Nanobody against a Flavobacteriales transcriptional regulator: design review

The target is a transcriptional regulator from Flavobacteriales; the sequence may be one domain of it.

Target sequence: MALVEKLGVHLENREQLAPVAARILSYIILTGKKGSTFEDLVTILCASKSTISTHLNHLQDLNKIQYFTKVGDRKKVFYHKKRYHNSAYG

Starting nanobody, numbered sequentially along the chain: QVQLQESGGGLVQAGGSLRLSCTYSGQTSSVFSTGWFRQAPGKERETVATIFILGGAAQYADAVKGRFTISRDNAKDTVYLEMNSLKPEDTAVYYCASPVIERGRRPTLNWGQGTQVTVSS

Structure prediction before any mutation:
Amino acid sequence: MALVEKLGVHLENREQLAPVAARILSYIILTGKKGSTFEDLVTILCASKSTISTHLNHLQDLNKIQYFTKVGDRKKVFYHKKRYHNSAYG
Amino acid sequence: QVQLQESGGGLVQAGGSLRLSCTYSGQTSSVFSTGWFRQAPGKERETVATIFILGGAAQYADAVKGRFTISRDNAKDTVYLEMNSLKPEDTAVYYCASPVIERGRRPTLNWGQGTQVTVSS
Repeated sequence: MALVEKLGVHLENREQLAPVAARILSYIILTGKKGSTFEDLVTILCASKSTISTHLNHLQDLNKIQYFTKVGDRKKVFYHKKRYHNSAYG
Repeated sequence: QVQLQESGGGLVQAGGSLRLSCTYSGQTSSVFSTGWFRQAPGKERETVATIFILGGAAQYADAVKGRFTISRDNAKDTVYLEMNSLKPEDTAVYYCASPVIERGRRPTLNWGQGTQVTVSS
């Protein structure tokens, strides 16, 4: 998945995100509407649970991601919050 | 498919140093990150350090910060873990791993076989 890392480097630079946060966001974008669970993010990033949790909270505070839960399942599923106006030019 | 092989483990006195290597082969262009993990007898496997292959950024567990350095040599398809100021509590089997992402499946880790590090006092 070289695309995850390529987009991650781009997001790190353009959004001024910490390296881990940028790769979390990159993976979530590339996962699409299915989203990603906390456990899958820990797996894909090869990072500690505390590190992933910290960066997820930061991305939520920046309104980059949100989560939902499935009926009968308490697991959060994180997904990318799209923007219709491309404010990245600002 | 990517295969991983660790090397460089051994017996070392407290305060000593070791360098572990993780060499990957097969479809190596699919590797985007590599992590070092360790497992002591009777304990859960834990993350030690992570490197992102293209950008080179690294992350470390609190217990190893300032003592361990993860690095990569992309020309050799190899990731290193330089371990300095070793303590007896660093004794464990060390594993490298890289994520496997398959369409329609949850991500898993592809693991090496492990290399023993023993730190004597």

All structures and rankings here are computed, from a model that scores predicted interfaces; none of them is measured.

1. The first round combines F52L + P107T. In the starting design, F52 sits in CDR2 and lays its aromatic ring against the target's P19, V20, R23 and L45. P107, in CDR3, rests on the target's D40. The pair ranks far worse than the starting design, which remains the current lead. The model finds no placement it trusts for the variant, so there are no new contacts to read. Leucine is greasy like phenylalanine but smaller and without a ring, so a poorer fill of the F52 site is a plausible cause. P107T could also contribute, and this round cannot separate the two.

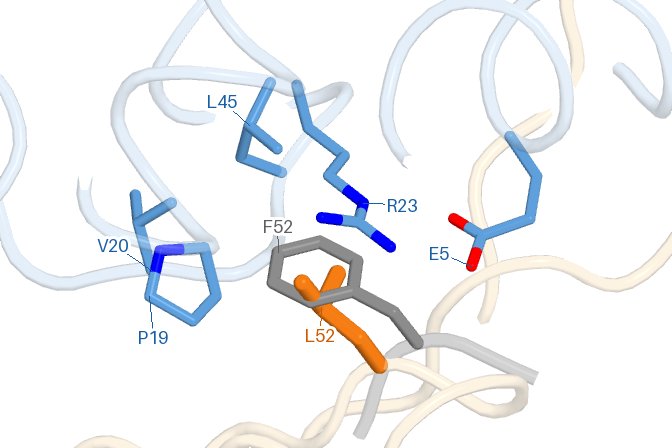
Close-up of F52L, with the old side chain in gray, the new one in orange and the target's E5, P19, V20, R23 and L45 in blue. Dashes in these pictures mark polar contacts in a single prediction; only those that persist from model to model count as bonds in the text.

2. Four mutations come together in the second round: S30A + G55T + P107I + L109F. S30, in CDR1, has only a glancing contact with the target's M1. G55, in CDR2, makes a hydrogen bond from its backbone to the target's E5. In CDR3, P107 lies on D40 and L109 on T43, both target residues. The set ranks far worse, and the current lead is unchanged. Again the model settles on no reliable pose. One possible reason is that threonine and phenylalanine add bulk at positions 55 and 109, but with four changes at once the fault cannot be assigned.

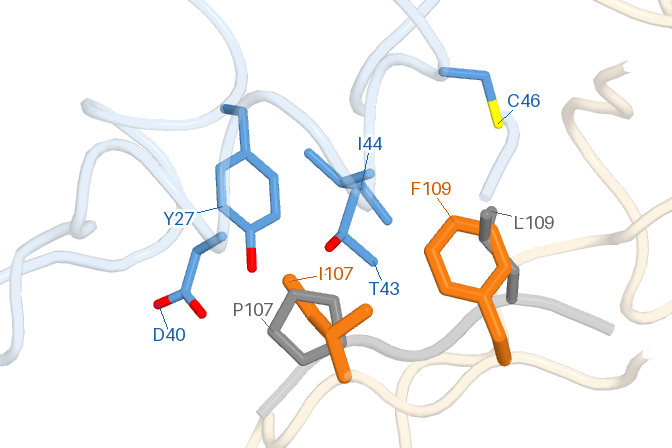
Close-up of P107I and L109F, with the target's Y27, D40, T43, I44 and C46.

3. T28K is a single mutation in CDR1. T28 has no steady contact with the target, so the change swaps a small polar residue for a long, positively charged one beside the interface instead of within it. The variant ranks about the same as the current lead, which stays in place. K28 finds no steady target contact either. That fits the flat result: a charge that meets no partner on the target has little to add or to spoil.

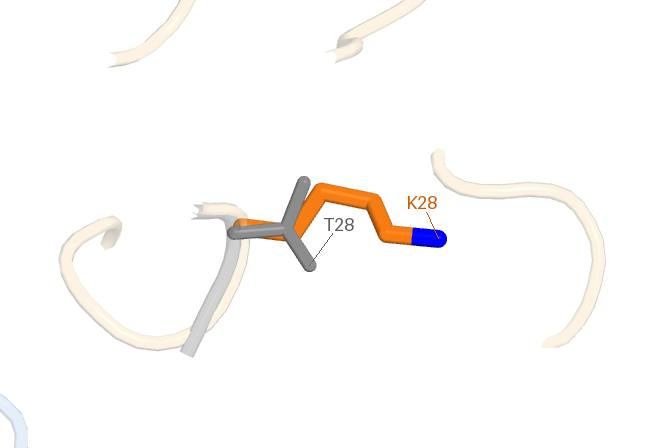
Close-up of T28K, where no target residue lies close enough to be drawn.

4. The next round pairs G55K with R106Y. G55 contributes its backbone hydrogen bond to the target's E5. R106, in CDR3, forms a salt bridge with the target's D40, although the target's K75, also positive, is close by. The double mutant ranks worse, so the lead does not move. The modelled binder shifts on the target. K55 now lies against C46, while Y106 reaches L25, K64, H80 and R83 and hydrogen-bonds to H80. F32 loses its contact with E5, and F52 loses P19. Tyrosine cannot replace arginine's charge opposite D40, which may be part of the cost, but G55K changes at the same time.

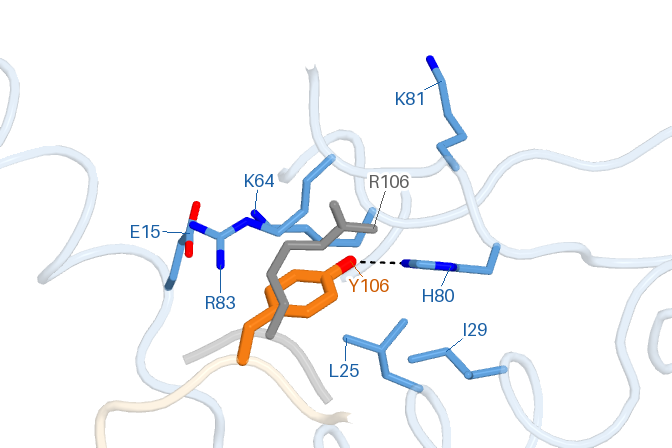
Close-up of R106Y, with the lead's binder superposed on the variant's model and the target's E15, L25, I29, K64, H80, K81 and R83 shown.

5. S33L + I53V touches CDR1 and CDR2. The side chain of S33 hydrogen-bonds to the backbone of the target's I44, and I53 only grazes E5. This pair ranks better and becomes the current lead, so both mutations carry forward. L33 gives up the serine's hydrogen bond and instead lies against the target's L45 and C46. V53 still only grazes E5. Around them, T47 gains a side-chain hydrogen bond to the backbone of C46, F52 reaches E5, and L109 reaches C46. In exchange, T47 loses contact with A47, T50 loses its hydrogen bond to C46, and R106 sits less closely on D40. The likely gain is a nonpolar side chain meeting a nonpolar patch, though I53V is not tested apart from it.

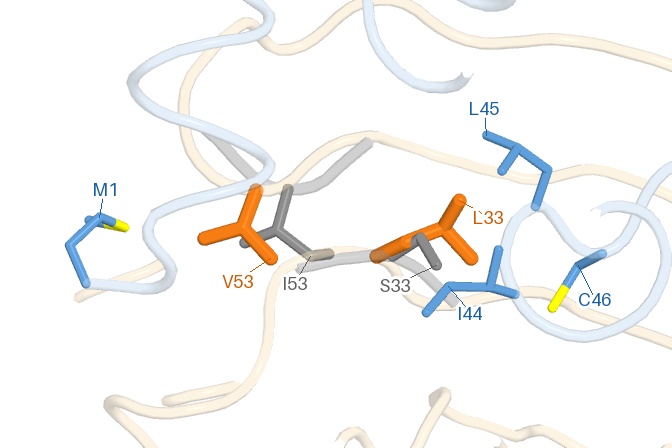
Close-up of S33L and I53V, with the target's M1, I44, L45 and C46.

6. L33I tests the newly placed leucine alone. L33 lies on the target's L45 and C46, and isoleucine has the same number of carbons arranged in a different shape. The swap ranks far worse, and L33 stays in the lead. I33 still touches both L45 and C46, so the losses appear elsewhere: T47's hydrogen bond to the C46 backbone, I101's contact with Y27, and L109's contact with C46. The side chain's shape, and not only its greasiness, therefore seems to matter here. The contacts alone do not fully account for so large a drop.

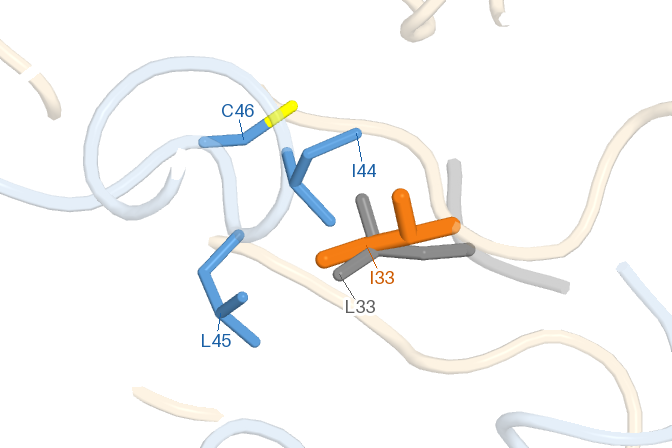
Close-up of L33I, with the target's I44, L45 and C46.

7. F52Y + V100I returns to CDR2 and adds a change in CDR3. In the current lead, F52 covers the target's E5, P19, V20, R23 and L45, while V100 has no steady target contact. Together the two mutations rank far worse, and the lead is kept. No trustworthy pose emerges. Tyrosine keeps the ring but adds a polar hydroxyl, which may sit poorly in a site lined partly by P19, V20 and L45. Because V100 does not touch the target, F52Y is the more natural suspect, but the round does not prove it.

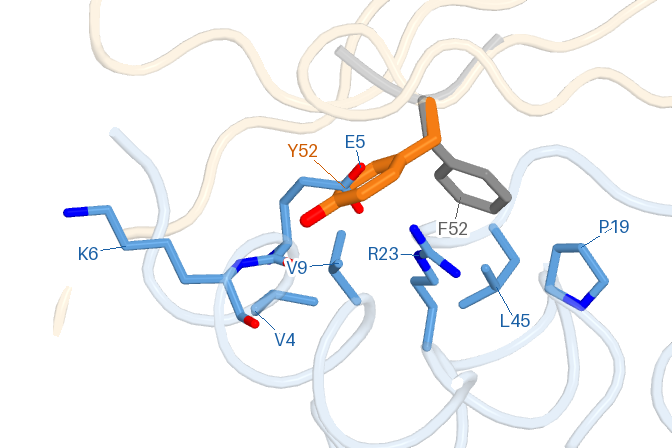
Close-up of F52Y, with the variant superposed on the lead's pose and the target's V4, E5, K6, V9, P19, R23 and L45 shown.

8. This round changes all three loops with F32W + V53A + G55W + I101M. F32, in CDR1, touches the target's V4, E5, R23 and I44. V53 grazes E5, G55 offers E5 its backbone hydrogen bond, and I101, in CDR3, meets Y27 and I44. The combination ranks worse, leaving the lead as it was. W32 keeps V4, R23 and I44 and adds L45, but loses E5. M101 adds V4 to its old contacts, and A53 still only grazes E5. W55 no longer makes the hydrogen bond to E5 and has just a slight contact with V9. That lost bond is a reasonable explanation, since the extra contacts from W32 and M101 do not rescue the design.

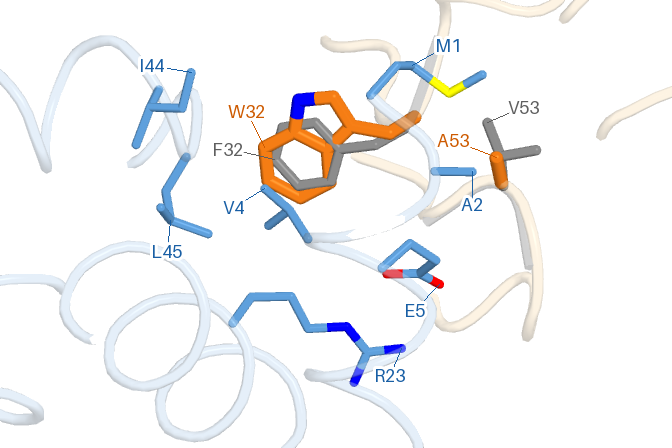
Close-up of F32W and V53A, with the target's M1, A2, V4, E5, R23, I44 and L45.

9. F32Y + P107I joins a CDR1 change to a CDR3 change. F32 rests on the target's V4, E5, R23 and I44, and P107 on D40. The pair ranks worse and is not carried forward. The model now places the binder differently: Y32 touches S26 and hydrogen-bonds to it, while I107 lies on A22, L25, S26 and I29. The added hydroxyl may favor the polar S26 over the original, mostly nonpolar surroundings. Since P107I changes too, the new placement cannot be credited to either mutation.

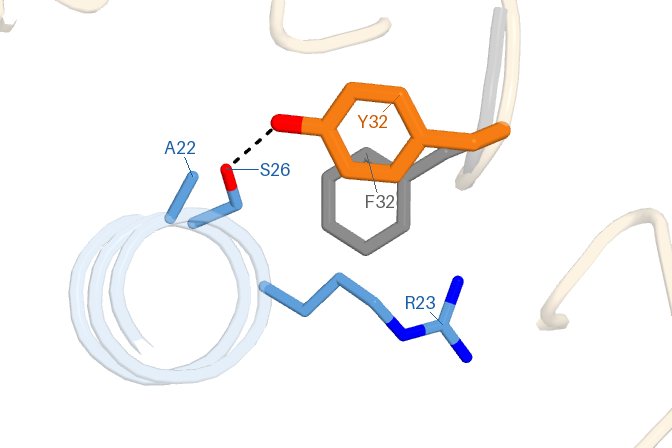
Close-up of F32Y, with the lead's binder superposed on the variant's model and the target's A22, R23 and S26 shown.

10. S29E + P99F alters one residue in CDR1 and one in CDR3. S29 just brushes the target's A2, and P99 sits against I44. The result ranks far worse, and the current lead holds. The model offers no dependable pose for the variant. Phenylalanine is much larger than proline, so crowding near I44 is possible. The new negative charge at position 29 is a second candidate, and the two are not separated.

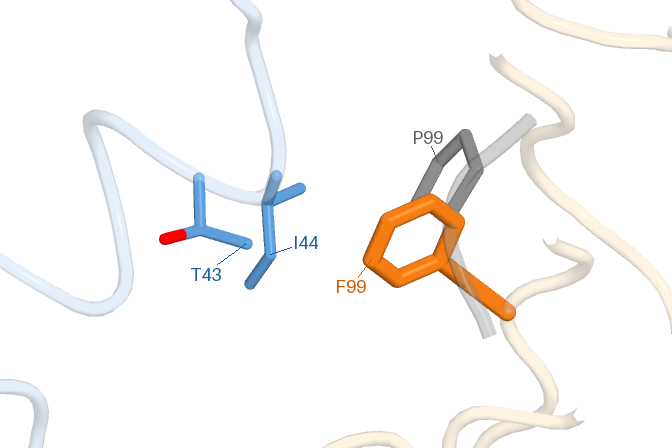
Close-up of P99F, with the target's T43 and I44.

11. F52W stands alone, which makes it the cleanest look at this CDR2 position. F52 contacts the target's E5, P19, V20, R23 and L45, and tryptophan offers a larger aromatic surface. The variant ranks far worse, so F52 remains. No convincing pose is found. With nothing else altered, the drop belongs to this substitution, and the likely reason is size: the site seems to have no room for the bigger ring.

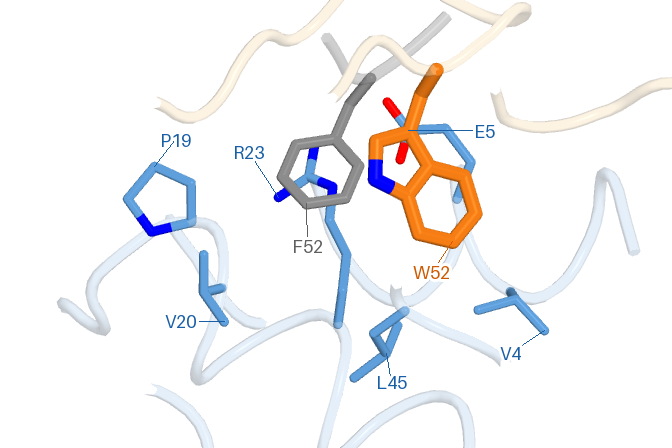
Close-up of F52W, with the target's V4, E5, P19, V20, R23 and L45.

12. S30N + A57P + P107Y + L109A spreads four mutations over the three loops. S30 grazes the target's A2, and A57, in CDR2, lies on P19. P107 contacts D40, while L109 contacts T43 and C46. The group ranks far worse, and none of it is kept. The predicted complex does not resolve into a reliable pose. Alanine at 109 removes most of a nonpolar side chain that touches C46, which may hurt, but three other mutations share the responsibility.

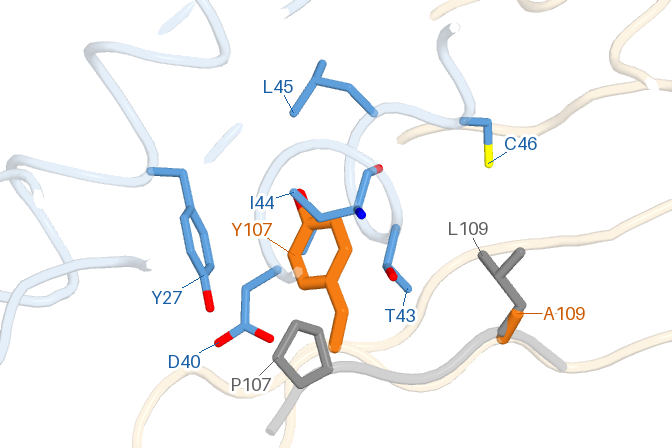
Close-up of P107Y and L109A, with the variant superposed on the lead's pose and the target's Y27, D40, T43, I44, L45 and C46 shown.

13. F52L and P99F both reappear here, joined by G55N and L109R. F52 covers the target's E5, P19, V20, R23 and L45, and G55 holds E5 through its backbone. P99 touches I44, and L109 touches T43 and C46. The four together rank far worse, and the lead is retained. Once more there is no believable pose. L109R puts a positive charge where a nonpolar side chain met C46, one plausible fault among several. F52L and P99F have now each appeared in two failing sets, always with company.

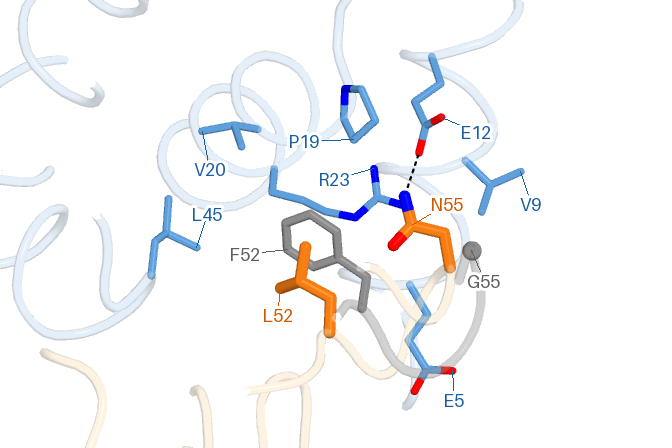
Close-up of F52L and G55N, with the target's E5, V9, E12, P19, V20, R23 and L45.

14. T108Y is a lone mutation in CDR3. T108 has only marginal contact with the target's T43. The variant ranks better and becomes the current lead, with Y108 carried forward. Y108 itself still only brushes T43. The one new contact is at a distance, where V53 now lies on the target's M1. The improvement belongs to T108Y because nothing else changes, but the contacts do not explain it.

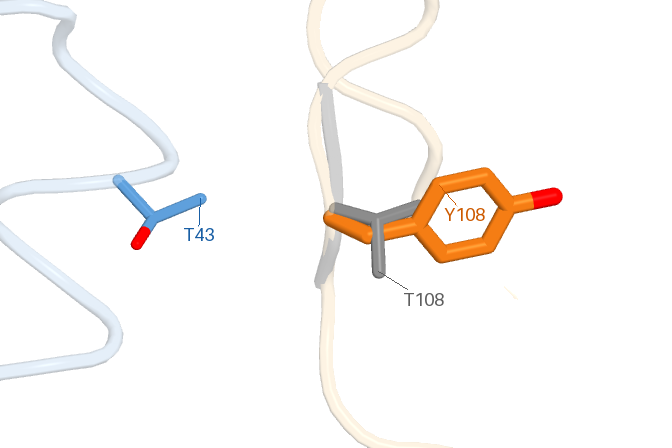
Close-up of T108Y, with the target's T43.

15. S30R + G55H follows in CDR1 and CDR2. S30 grazes the target's A2, and G55 donates nothing through a side chain, relying on its backbone hydrogen bond to E5. The pair ranks far worse, leaving the lead untouched. This is striking because several contacts increase. R30 reaches M1, as do F32 and I101, while H55 keeps the backbone bond to E5 and adds contact with E5 and V9. However, L54 loses its own backbone hydrogen bond to E5, and both L54 and V53 lose M1. The side chain added at 55 may disturb its neighbor L54, but S30R is not excluded as a cause.

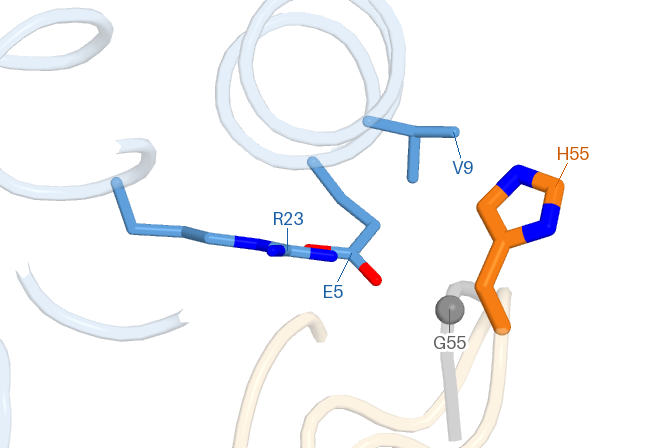
Close-up of G55H, with the target's E5, V9 and R23.

16. S29T + V31I makes two conservative changes in CDR1. S29 hydrogen-bonds backbone to backbone with the target's M1 and A2, and V31 lightly touches the same two residues. The double mutant ranks about the same, so the lead stands. T29 now only grazes A2, and I31 has no steady contact. These light contacts at the edge of the interface appear to carry little weight, since losing them leaves the ranking level.

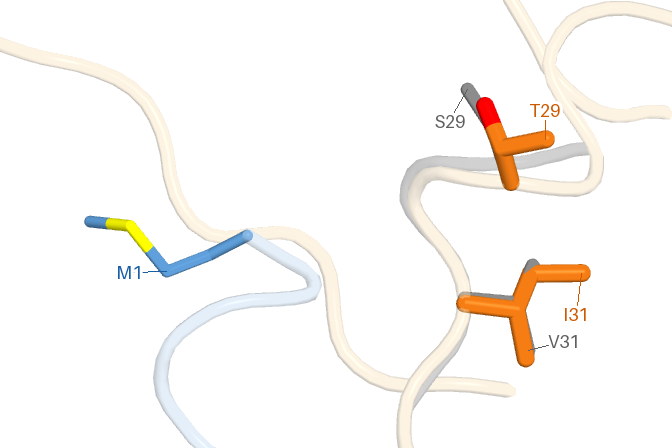
Close-up of S29T and V31I, with the target's M1.

17. S29T + V31I returns, now with T34L in CDR1 and A58T in CDR2. S29 and V31 start with the same contacts to M1 and A2, whereas T34 and A58 have no steady contact with the target. The foursome ranks better and becomes the current lead, carrying all four mutations forward. T29 grazes A2, I31 grazes M1, and L34 and T58 still do not engage the target. T47 gains contact with C46, while V53 and L54 lose M1. Compared with the previous round, the gain depends on adding T34L, A58T or both. Neither touches the target, so any benefit is probably indirect, and the contacts do not show how it arises.

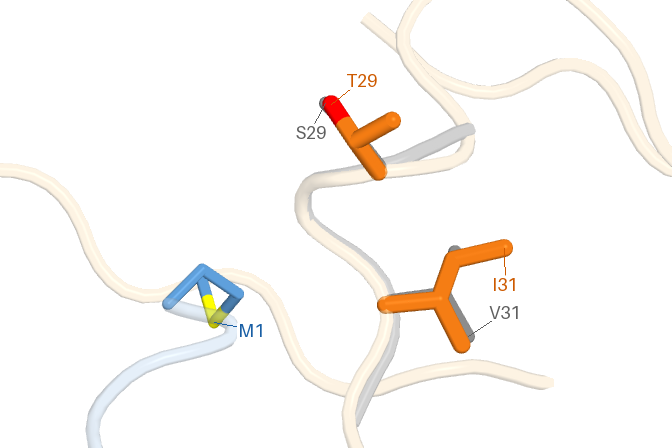
Close-up of S29T and V31I in the four-mutation variant, with the target's M1.

18. F32A + P99E removes a ring in CDR1 and adds a charge in CDR3. F32 touches the target's M1, V4, E5 and I44, and P99 rests on I44. The pair ranks far worse, and the lead keeps both original residues. The model has no reliable pose to offer. Alanine leaves most of the F32 site unfilled, and glutamate brings a negative charge to nonpolar I44. Either could be responsible.

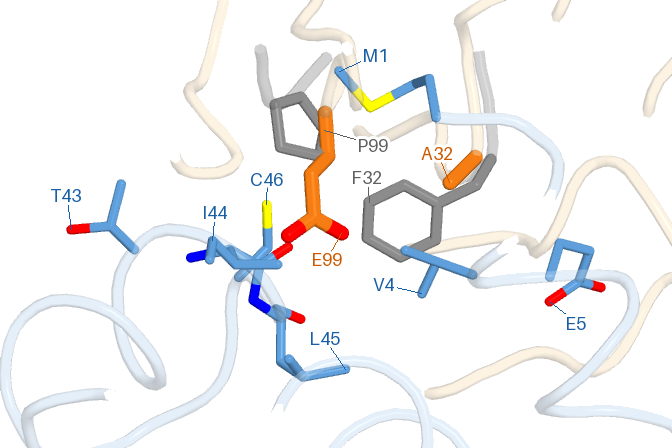
Close-up of F32A and P99E, with the variant superposed on the lead's pose and the target's M1, V4, E5, T43, I44, L45 and C46 shown.

19. Y108W trades one large aromatic residue for another in CDR3. Y108 just brushes the target's T43. The variant ranks about the same, so Y108 stays. W108 has the same slight contact, which fits a position at the rim where the two aromatics are interchangeable.

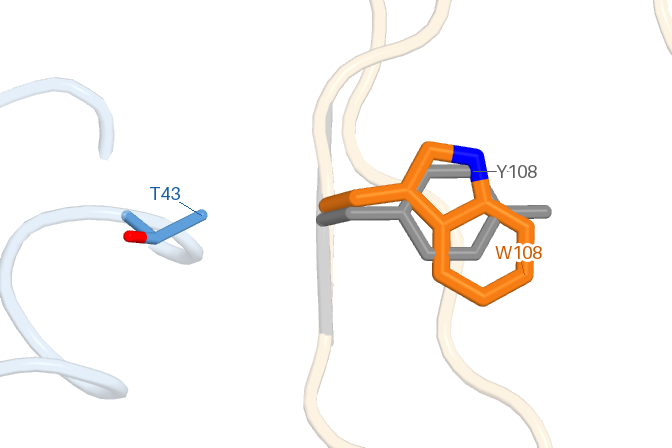
Close-up of Y108W, with the target's T43.

The overall best is the design from round 17, with S29T, V31I, S33L, T34L, I53V, A58T and T108Y relative to the start. It ranks far better than the starting nanobody, and its predicted interface is confident.

Final design: QVQLQESGGGLVQAGGSLRLSCTYSGQTTSIFLLGWFRQAPGKERETVATIFVLGGATQYADAVKGRFTISRDNAKDTVYLEMNSLKPEDTAVYYCASPVIERGRRPYLNWGQGTQVTVSS

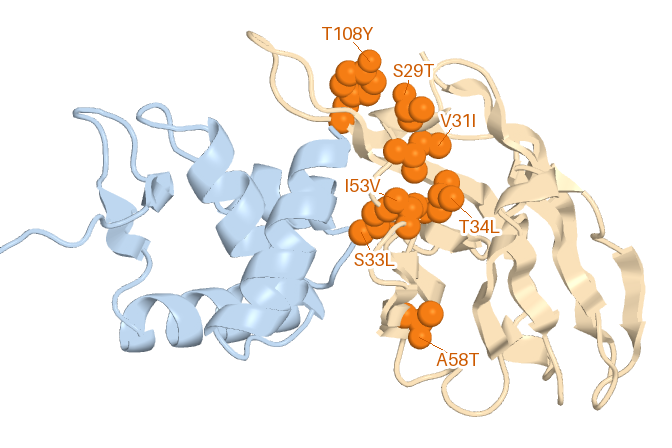
The whole final complex, with the target in pale blue, the binder in pale orange and the side chains that differ from the start as orange spheres.

What this target wants, as far as the predictions go, is a closely fitted nonpolar center held in place by polar contacts. Binder F52 is the firmest lesson. It covers the target's E5, P19, V20, R23 and L45, and phenylalanine is favored over every alternative tried. Tryptophan fails alone; leucine and tyrosine fail only in company, so their individual costs are less certain.

Position 33 favors leucine against the target's L45 and C46. Isoleucine fails there on its own, so a similar greasy residue is not a safe substitute. F32 should also stay: tryptophan, tyrosine and alanine all appear in sets that rank worse, though never alone.

The backbones of G55 and L54 both hydrogen-bond to the target's E5. Keep glycine at 55, since lysine, tryptophan, threonine, asparagine and histidine all occur in losing combinations. T47 is worth preserving for its side-chain bond to the backbone of C46.

In CDR3, the predictions favor keeping P99 near I44, P107 near D40 and I44, and a medium-sized nonpolar leucine at 109 near T43 and C46. Replacements at these three positions appear only in losing groups, so the advice is cautious. R106 suits the acidic E39 and D40, but the target's K75 is a reason not to crowd in more positive charge.

The rim is more forgiving. Position 28 accepts lysine without gain, and 108 favors tyrosine or tryptophan over threonine. Threonine at 29 and isoleucine at 31 are tolerated, while T34L and A58T help as a pair or singly, which remains unresolved. Above all, avoid resizing the central side chains, and do not judge a mutation by its number of new contacts: round 15 gains several and still ranks far worse.